The target is an ASCH domain-containing protein from the Terrabacteria group, possibly a single domain of a longer chain. Its site spans short helices and neighbouring loops, where aromatic and aliphatic side chains sit among charged ones. The binder is a 74-residue minibinder that presents two helices to this surface.

Target sequence: MYGLFMIEPYGSLILDGFKSYDARSYSTNIRGKIAIIDSKTHLIKGYVTLTDVKEISFKEYVVWHNDAYKDFEIVNNQPSKKYYAWILEKPIKENKKIKVQRLSRNPWINLEGLNGNFEKK

Starting binder: EEEEEEEEIEAALEQFERIIRILLKIQALLPDLAELVLREIEINIRYLSSKYGMSPEELRRKVARIRREVRAAQ

Modelled complex:
């Protein structure tokens, strides 16, 4: 199972059912059940099913992406760049305190390698 | 327990105000995004109202204040 690092409030919005997508500047071929990990605390917040990746407009990306203001000058100067909505369904909250170690800026982490198998102990 | 919940509420309100300010600055720079911005603001209002029982009317008053601040900084 892969984990995806996500900043607040978007992880909570998705896991509480207020959004079913996450706006990203890149695509992925990863599909199926993934963990949502808080980028600040590194705690697993819950799980979703990544079902699709759809191309979205610059305008949609700029409004939907949490850090869009920090990157606004860069994004606004790249109007032909492709942007994506990752479709996330079937949210399940994690109640256990499961902390992961982030060793890179990669938004993905392979949880199968953490302490052997990923377990909810 | 009440202290921990109050800290969570305060942090959520700070994040709400930060996100609303970003959205309203985007709208000011790109006025044709107004509909998308308003929908995103409503999602955030509904989230805080649902999770913490905050008044939607009070949250909308905060949005209106932040909008005035953003306009004044132009």
């Amino acid at each position: 199972m892969y984990g995806l690092f996500m900043i607040e409030p978007y992880g909570s919005l998705i896991l509480d059912g207020f959004k079913s997508y996450d706006a990203r500047s890149y695509s992925t071929n990863i599909r199926g059940k993934i963990a949502i990990i808080d980028s600040k605390t590194h705690l697993i917040k819950g799980y979703v099913t990544l079902t699709d990746v759809k191309e979205i407009s610059f305008k949609e990306y700029v409004v939907w992406h949490n850090d869009a203001y920090k990157d606004f000058e860069i994004v606004n100067n790249q109007p032909s760049k492709k942007y994506y909505a990752w479709i996330l369904e079937k949210p399940i909250k994690e109640n256990k305190k499961i902390k992961v170690q982030r060793l890179s800026r990669n938004p993905w982490i392979n949880l199968e390698g953490l302490n052997g198998n990923f377990e909810k102990k | 327990e009440e202290e921990e919940e109050e800290e969570e509420i305060e942090a959520a309100l700070e994040q709400f105000e930060r996100i609303i300010r970003i959205l309203l600055k985007i709208q000011a720079l790109l006025p044709d995004l107004a509909e998308l911005v308003l929908r995103e603001i409503e999602i955030n209002i509904r989230y805080l109202s649902s999770k913490y029982g905050m008044s939607p009317e009070e949250l909308r008053r905060k949005v209106a204040r932040i909008r005035r601040e953003v306009r004044a900084a132009q």

Every structure and outcome here is a model's prediction, not a laboratory measurement. Each candidate mutates the baseline, the best binder so far.

## Candidate 1: E40A

Does E40A compromise predicted binding relative to the baseline?

Result: Yes, severely. E40, on the binder's second helix, forms a salt bridge with target K19 and rests against target V63. Alanine has neither the charge nor the reach, which probably explains why the model finds no reliable docking.

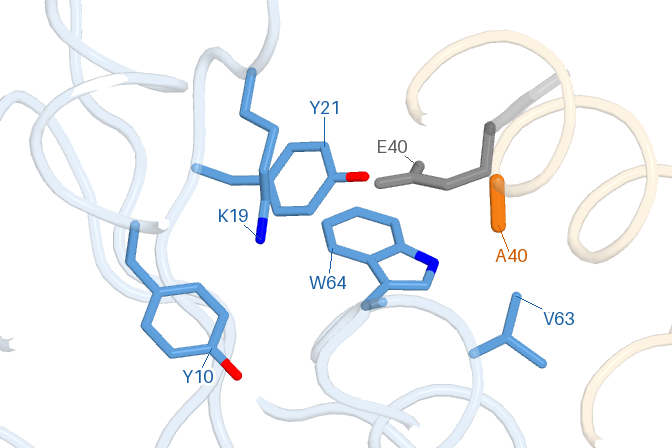
E40A near target K19 and V63, with the old side chain gray, the new one orange and target residues blue. Dashes in these pictures mark polar contacts in a single prediction; the discussion ignores those that don't recur across predictions.

## Candidate 2: Y47G

Is Y47G a help, a hindrance or neither for predicted binding?

Result: A major hindrance. Binder Y47, further along that helix, covers target S12, L13, D16 and F18. Glycine removes the ring and tends to loosen helices, and the binder's placement becomes uncertain.

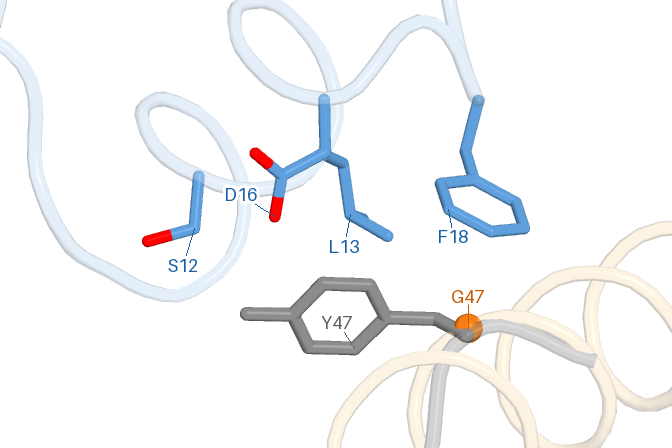
Y47G laid onto the earlier pose, with target S12, L13, D16 and F18.

## Candidate 3: I26N

Before I26N goes on the order sheet, is it expected to hurt binding?

Result: Yes, badly. I26, on the binder's first helix, makes a hydrophobic contact with target V62. Polar asparagine is probably a poor partner for valine, and no convincing complex emerges.

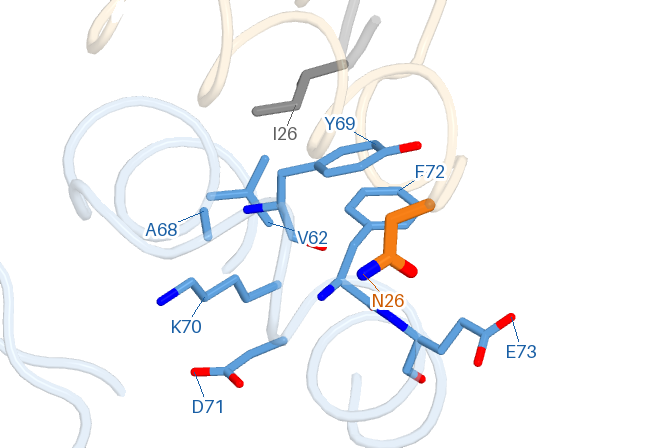
I26N laid onto the earlier pose, near target V62, Y69 and F72.

## Candidate 4: I19Y/D32N/L33D

Any predicted binding penalty from I19Y/D32N/L33D?

Result: Yes, a penalty. Binder Y19 keeps isoleucine's contact with target N66 but loses P9. Binder D33 gains a salt bridge to target K59 while giving up V63, and N32 makes no lasting contact. Binder Q15 also lets go of target E8 and P9. These losses may outweigh the new charge pair, but no single mutation can be blamed.

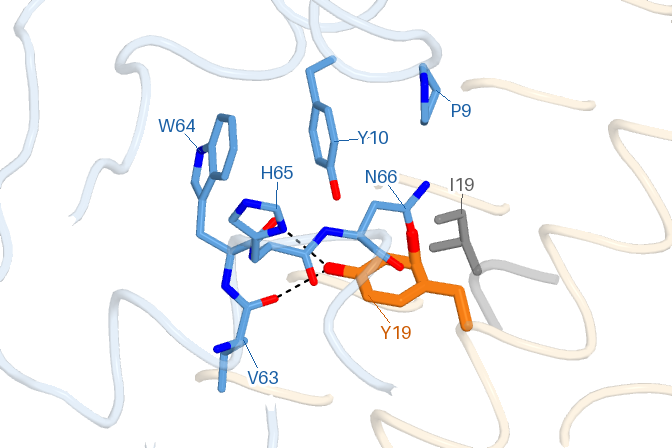
I19Y near target P9, Y10 and N66.

## Candidate 5: Y47W

Does Y47W weaken modelled binding?

Result: No, it's an improvement. Tryptophan keeps tyrosine's contacts, extends to target P9 and hydrogen bonds to target D16. A broader ring carrying an NH donor seems to suit this partly greasy, partly acidic patch. Y47W joins the baseline.

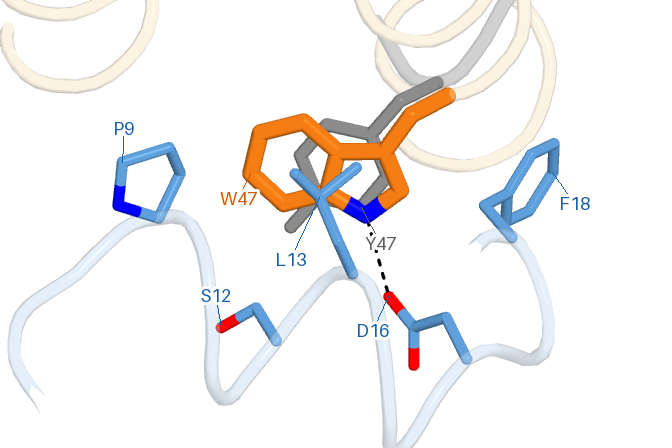
Y47W with target P9, S12, L13, D16 and F18.

## Candidate 6: D32N

What is the verdict on D32N for predicted binding: help, hindrance or neither?

Result: A large hindrance. In this baseline, binder D32, early in the second helix, forms a salt bridge with target K59. Neutral asparagine only grazes that lysine, and binder L36 loses target E60. The missing charge pair may contribute, though the contacts alone don't establish why the drop is so large.

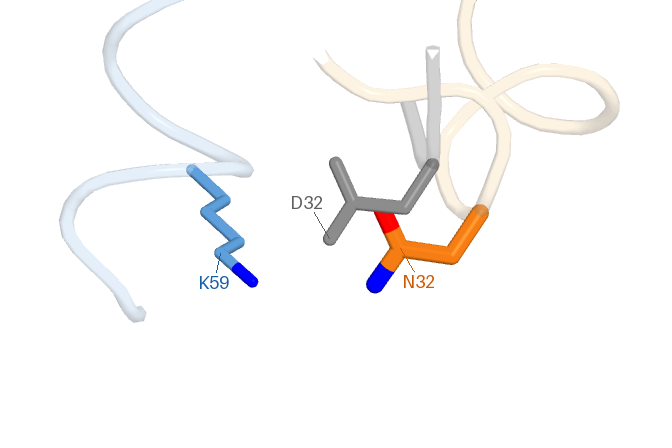
D32N beside target K59.

## Candidate 7: I22T/E40L/K51H

Would ordering I22T/E40L/K51H mean weaker predicted binding?

Result: Yes, much weaker. The mutations shrink the binder's contact residue for target N66 and replace the salt bridge partners of target K19 and D16. The model cannot settle on a bound arrangement. Losing the acid at binder position 40 echoes E40A, but all three mutations may contribute.

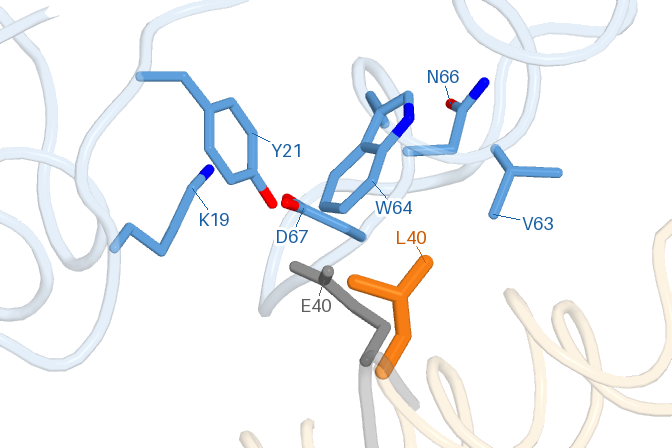
E40L near target K19, Y21 and V63.

## Candidate 8: E2S/A11E/E35P

Is there a modelled binding cost to E2S/A11E/E35P?

Result: None, and no bonus either. These binder positions make no persistent target contact before or after, which may explain why even a helix-disrupting proline is tolerated. The baseline stands.

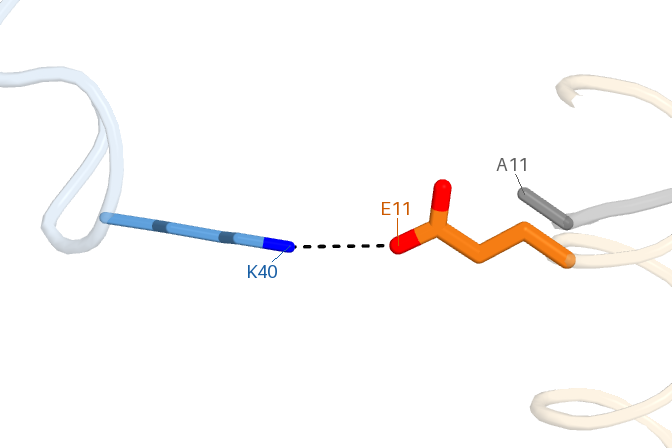
A11E with target K40.

## Candidate 9: K51D

Does K51D compromise predicted binding?

Result: Yes, heavily. Binder K51 pairs with target D16, although it also lies near the like-charged target K93. Aspartate would put acid against acid at D16, a plausible reason that no trustworthy docking remains.

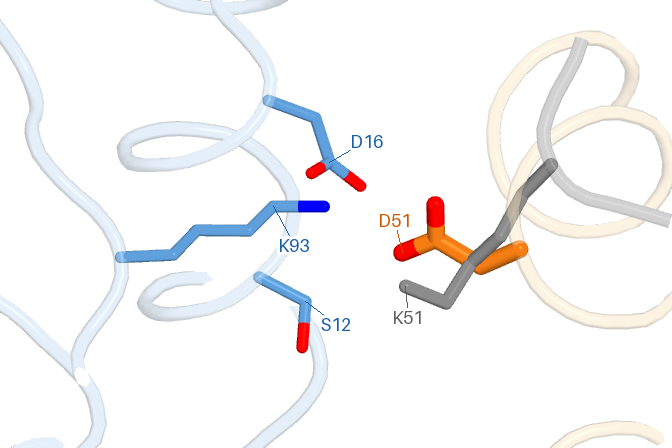
K51D near target S12, D16 and K93.

## Candidate 10: L29E

Help, hindrance or neither: what does L29E do for computed binding?

Result: Neither, really. At the end of the binder's first helix, leucine's packing on target F72 gives way to a glutamate hydrogen bond with target Y69. Binder R18 also gains a salt bridge to target D67. With no net benefit, the baseline keeps leucine.

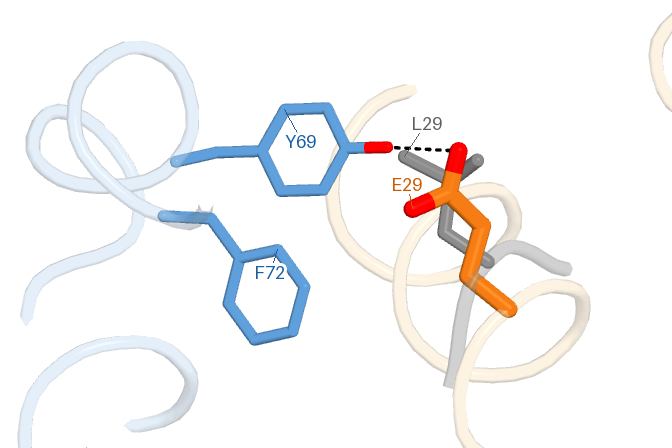
L29E with target Y69 and F72.

## Candidate 11: L29Q

Before we order L29Q, is binding predicted to suffer?

Result: No, it's essentially neutral. Glutamine loses target F72 and picks up no steady replacement. Together with L29E, this suggests binder position 29 contributes little. The baseline is unchanged.

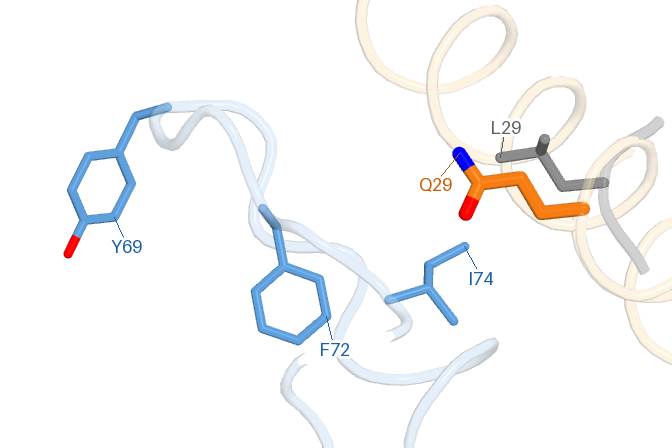
L29Q near target Y69, F72 and I74.

## Candidate 12: L33A

Any predicted penalty from L33A?

Result: None; it's a bonus. Binder L33, on the second helix, lies against target K59 and V63, while alanine keeps only K59. A smaller side chain may let the helix seat more comfortably, though the contacts don't show this. L33A is carried forward.

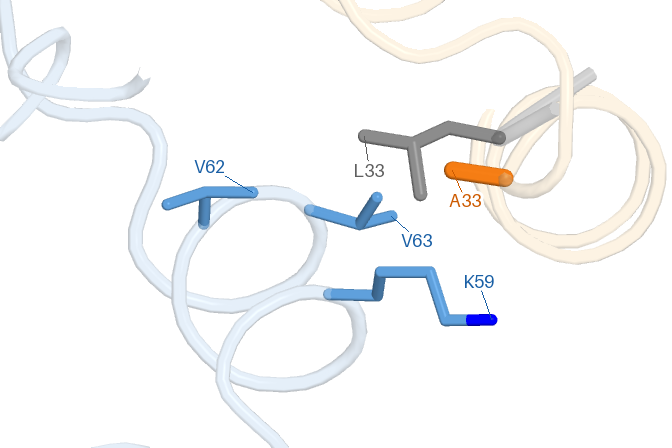
L33A near target K59, V62 and V63.

## Candidate 13: I22G/D32E/N44H

Does I22G/D32E/N44H set predicted binding back?

Result: No, it's an improvement. Binder G22 gives up target N66, E32 loses aspartate's salt bridge to target K59, and H44 only brushes target P9, Y10 and L13. Binder I43 gains target F18, while A33 slips off K59. These contacts don't readily explain the gain, but they suggest the K59 bridge is dispensable here. All three mutations enter the baseline, with the credit unassigned.

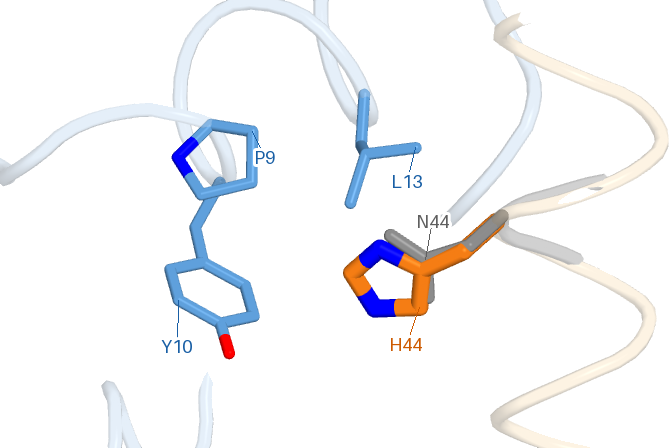
N44H near target P9, Y10 and L13.

## Candidate 14: L24F/L30M/R39A

Does L24F/L30M/R39A help predicted binding, hinder it or do neither?

Result: Neither. In the loop between the binder's helices, flexible M30 keeps leucine's contacts with target F58 and K59 and adds F72. Binder positions 24 and 39 stay out of steady contact. The extra packing brings no evident gain, so the baseline holds.

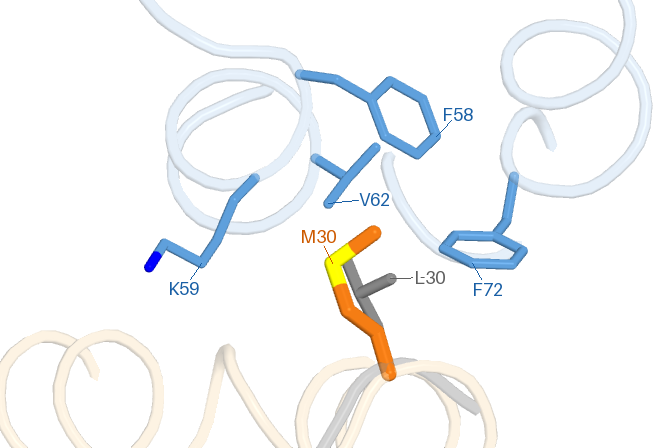
L30M with target F58, K59, V62 and F72.

## Candidate 15: Q15N/E32K/V37I

If Q15N/E32K/V37I goes on order, should we expect binding to suffer?

Result: No, it's about even. The shorter binder N15 loses glutamine's hydrogen bond to the backbone of target E8, while the larger I37 now packs against target V63, so the two may offset. Binder K32 only skims target K59, and the tolerated charge reversal argues against a strict need for an acid there. The baseline stays.

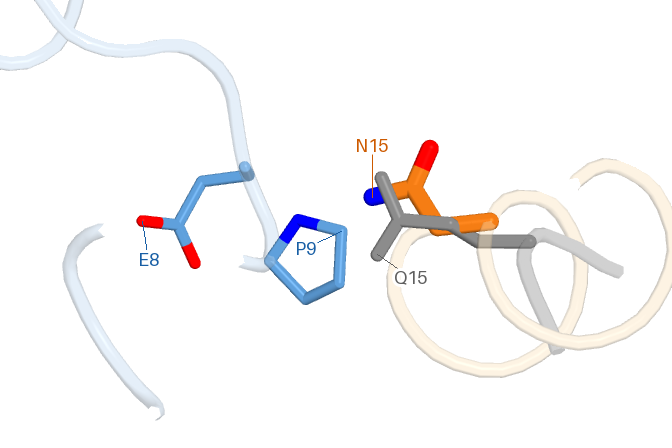
Q15N beside target E8 and P9.

## Candidate 16: A33F/E40D/K51Q

Any computed binding penalty from A33F/E40D/K51Q?

Result: Yes, a large one. Binder D40 keeps the salt bridge to target K19 and adds a hydrogen bond to N66, while F33 presses on target K59. Binder Q51 loses the bridge to target D16, and contacts with target F58, E60 and F18 fall away elsewhere. The lost charge, added bulk and shorter acid are all possible causes.

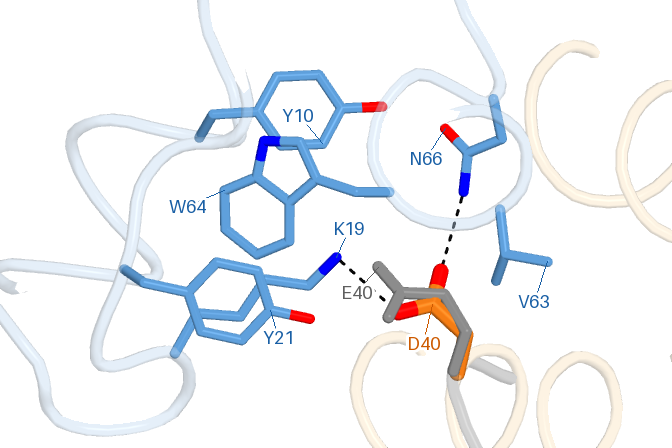
E40D near target K19, V63 and N66.

## What this target wants

The best design is candidate 13, which carries I22G/D32E/L33A/N44H/Y47W. Its interface is confidently modelled, and it is predicted to bind far better than the starting binder.

Final binder: EEEEEEEEIEAALEQFERIIRGLLKIQALLPEAAELVLREIEIHIRWLSSKYGMSPEELRRKVARIRREVRAAQ

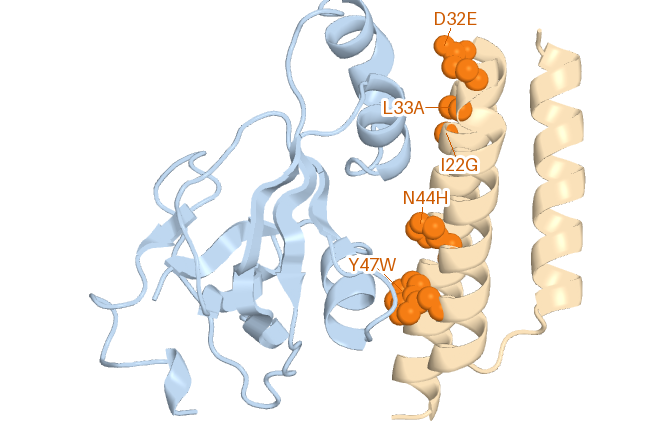
The final complex, with the target pale blue, the binder pale orange and side chains that differ from the start as orange spheres.

The predictions favor a large aromatic at binder position 47, with tryptophan the best tried, spread across target P9, S12, L13, D16 and F18. They favor charged partners on either side of it: binder E40 for target K19, and binder K51 for target D16. Binder position 26 appears to need a hydrophobic side chain against target V62. Binder L23 and L36 add packing on target V63, though neither was varied.

Alanine is preferred to leucine at binder position 33, and the group I22G/D32E/N44H is favored as a set. Binder position 29 accepts polar replacements, and positions facing away from contact look tolerant.

The predictions argue against stripping the side chain at binder position 40 or 47, putting asparagine at 26 or 32, or placing an acid at 51. Extra contacts alone are no guarantee of better modelled binding.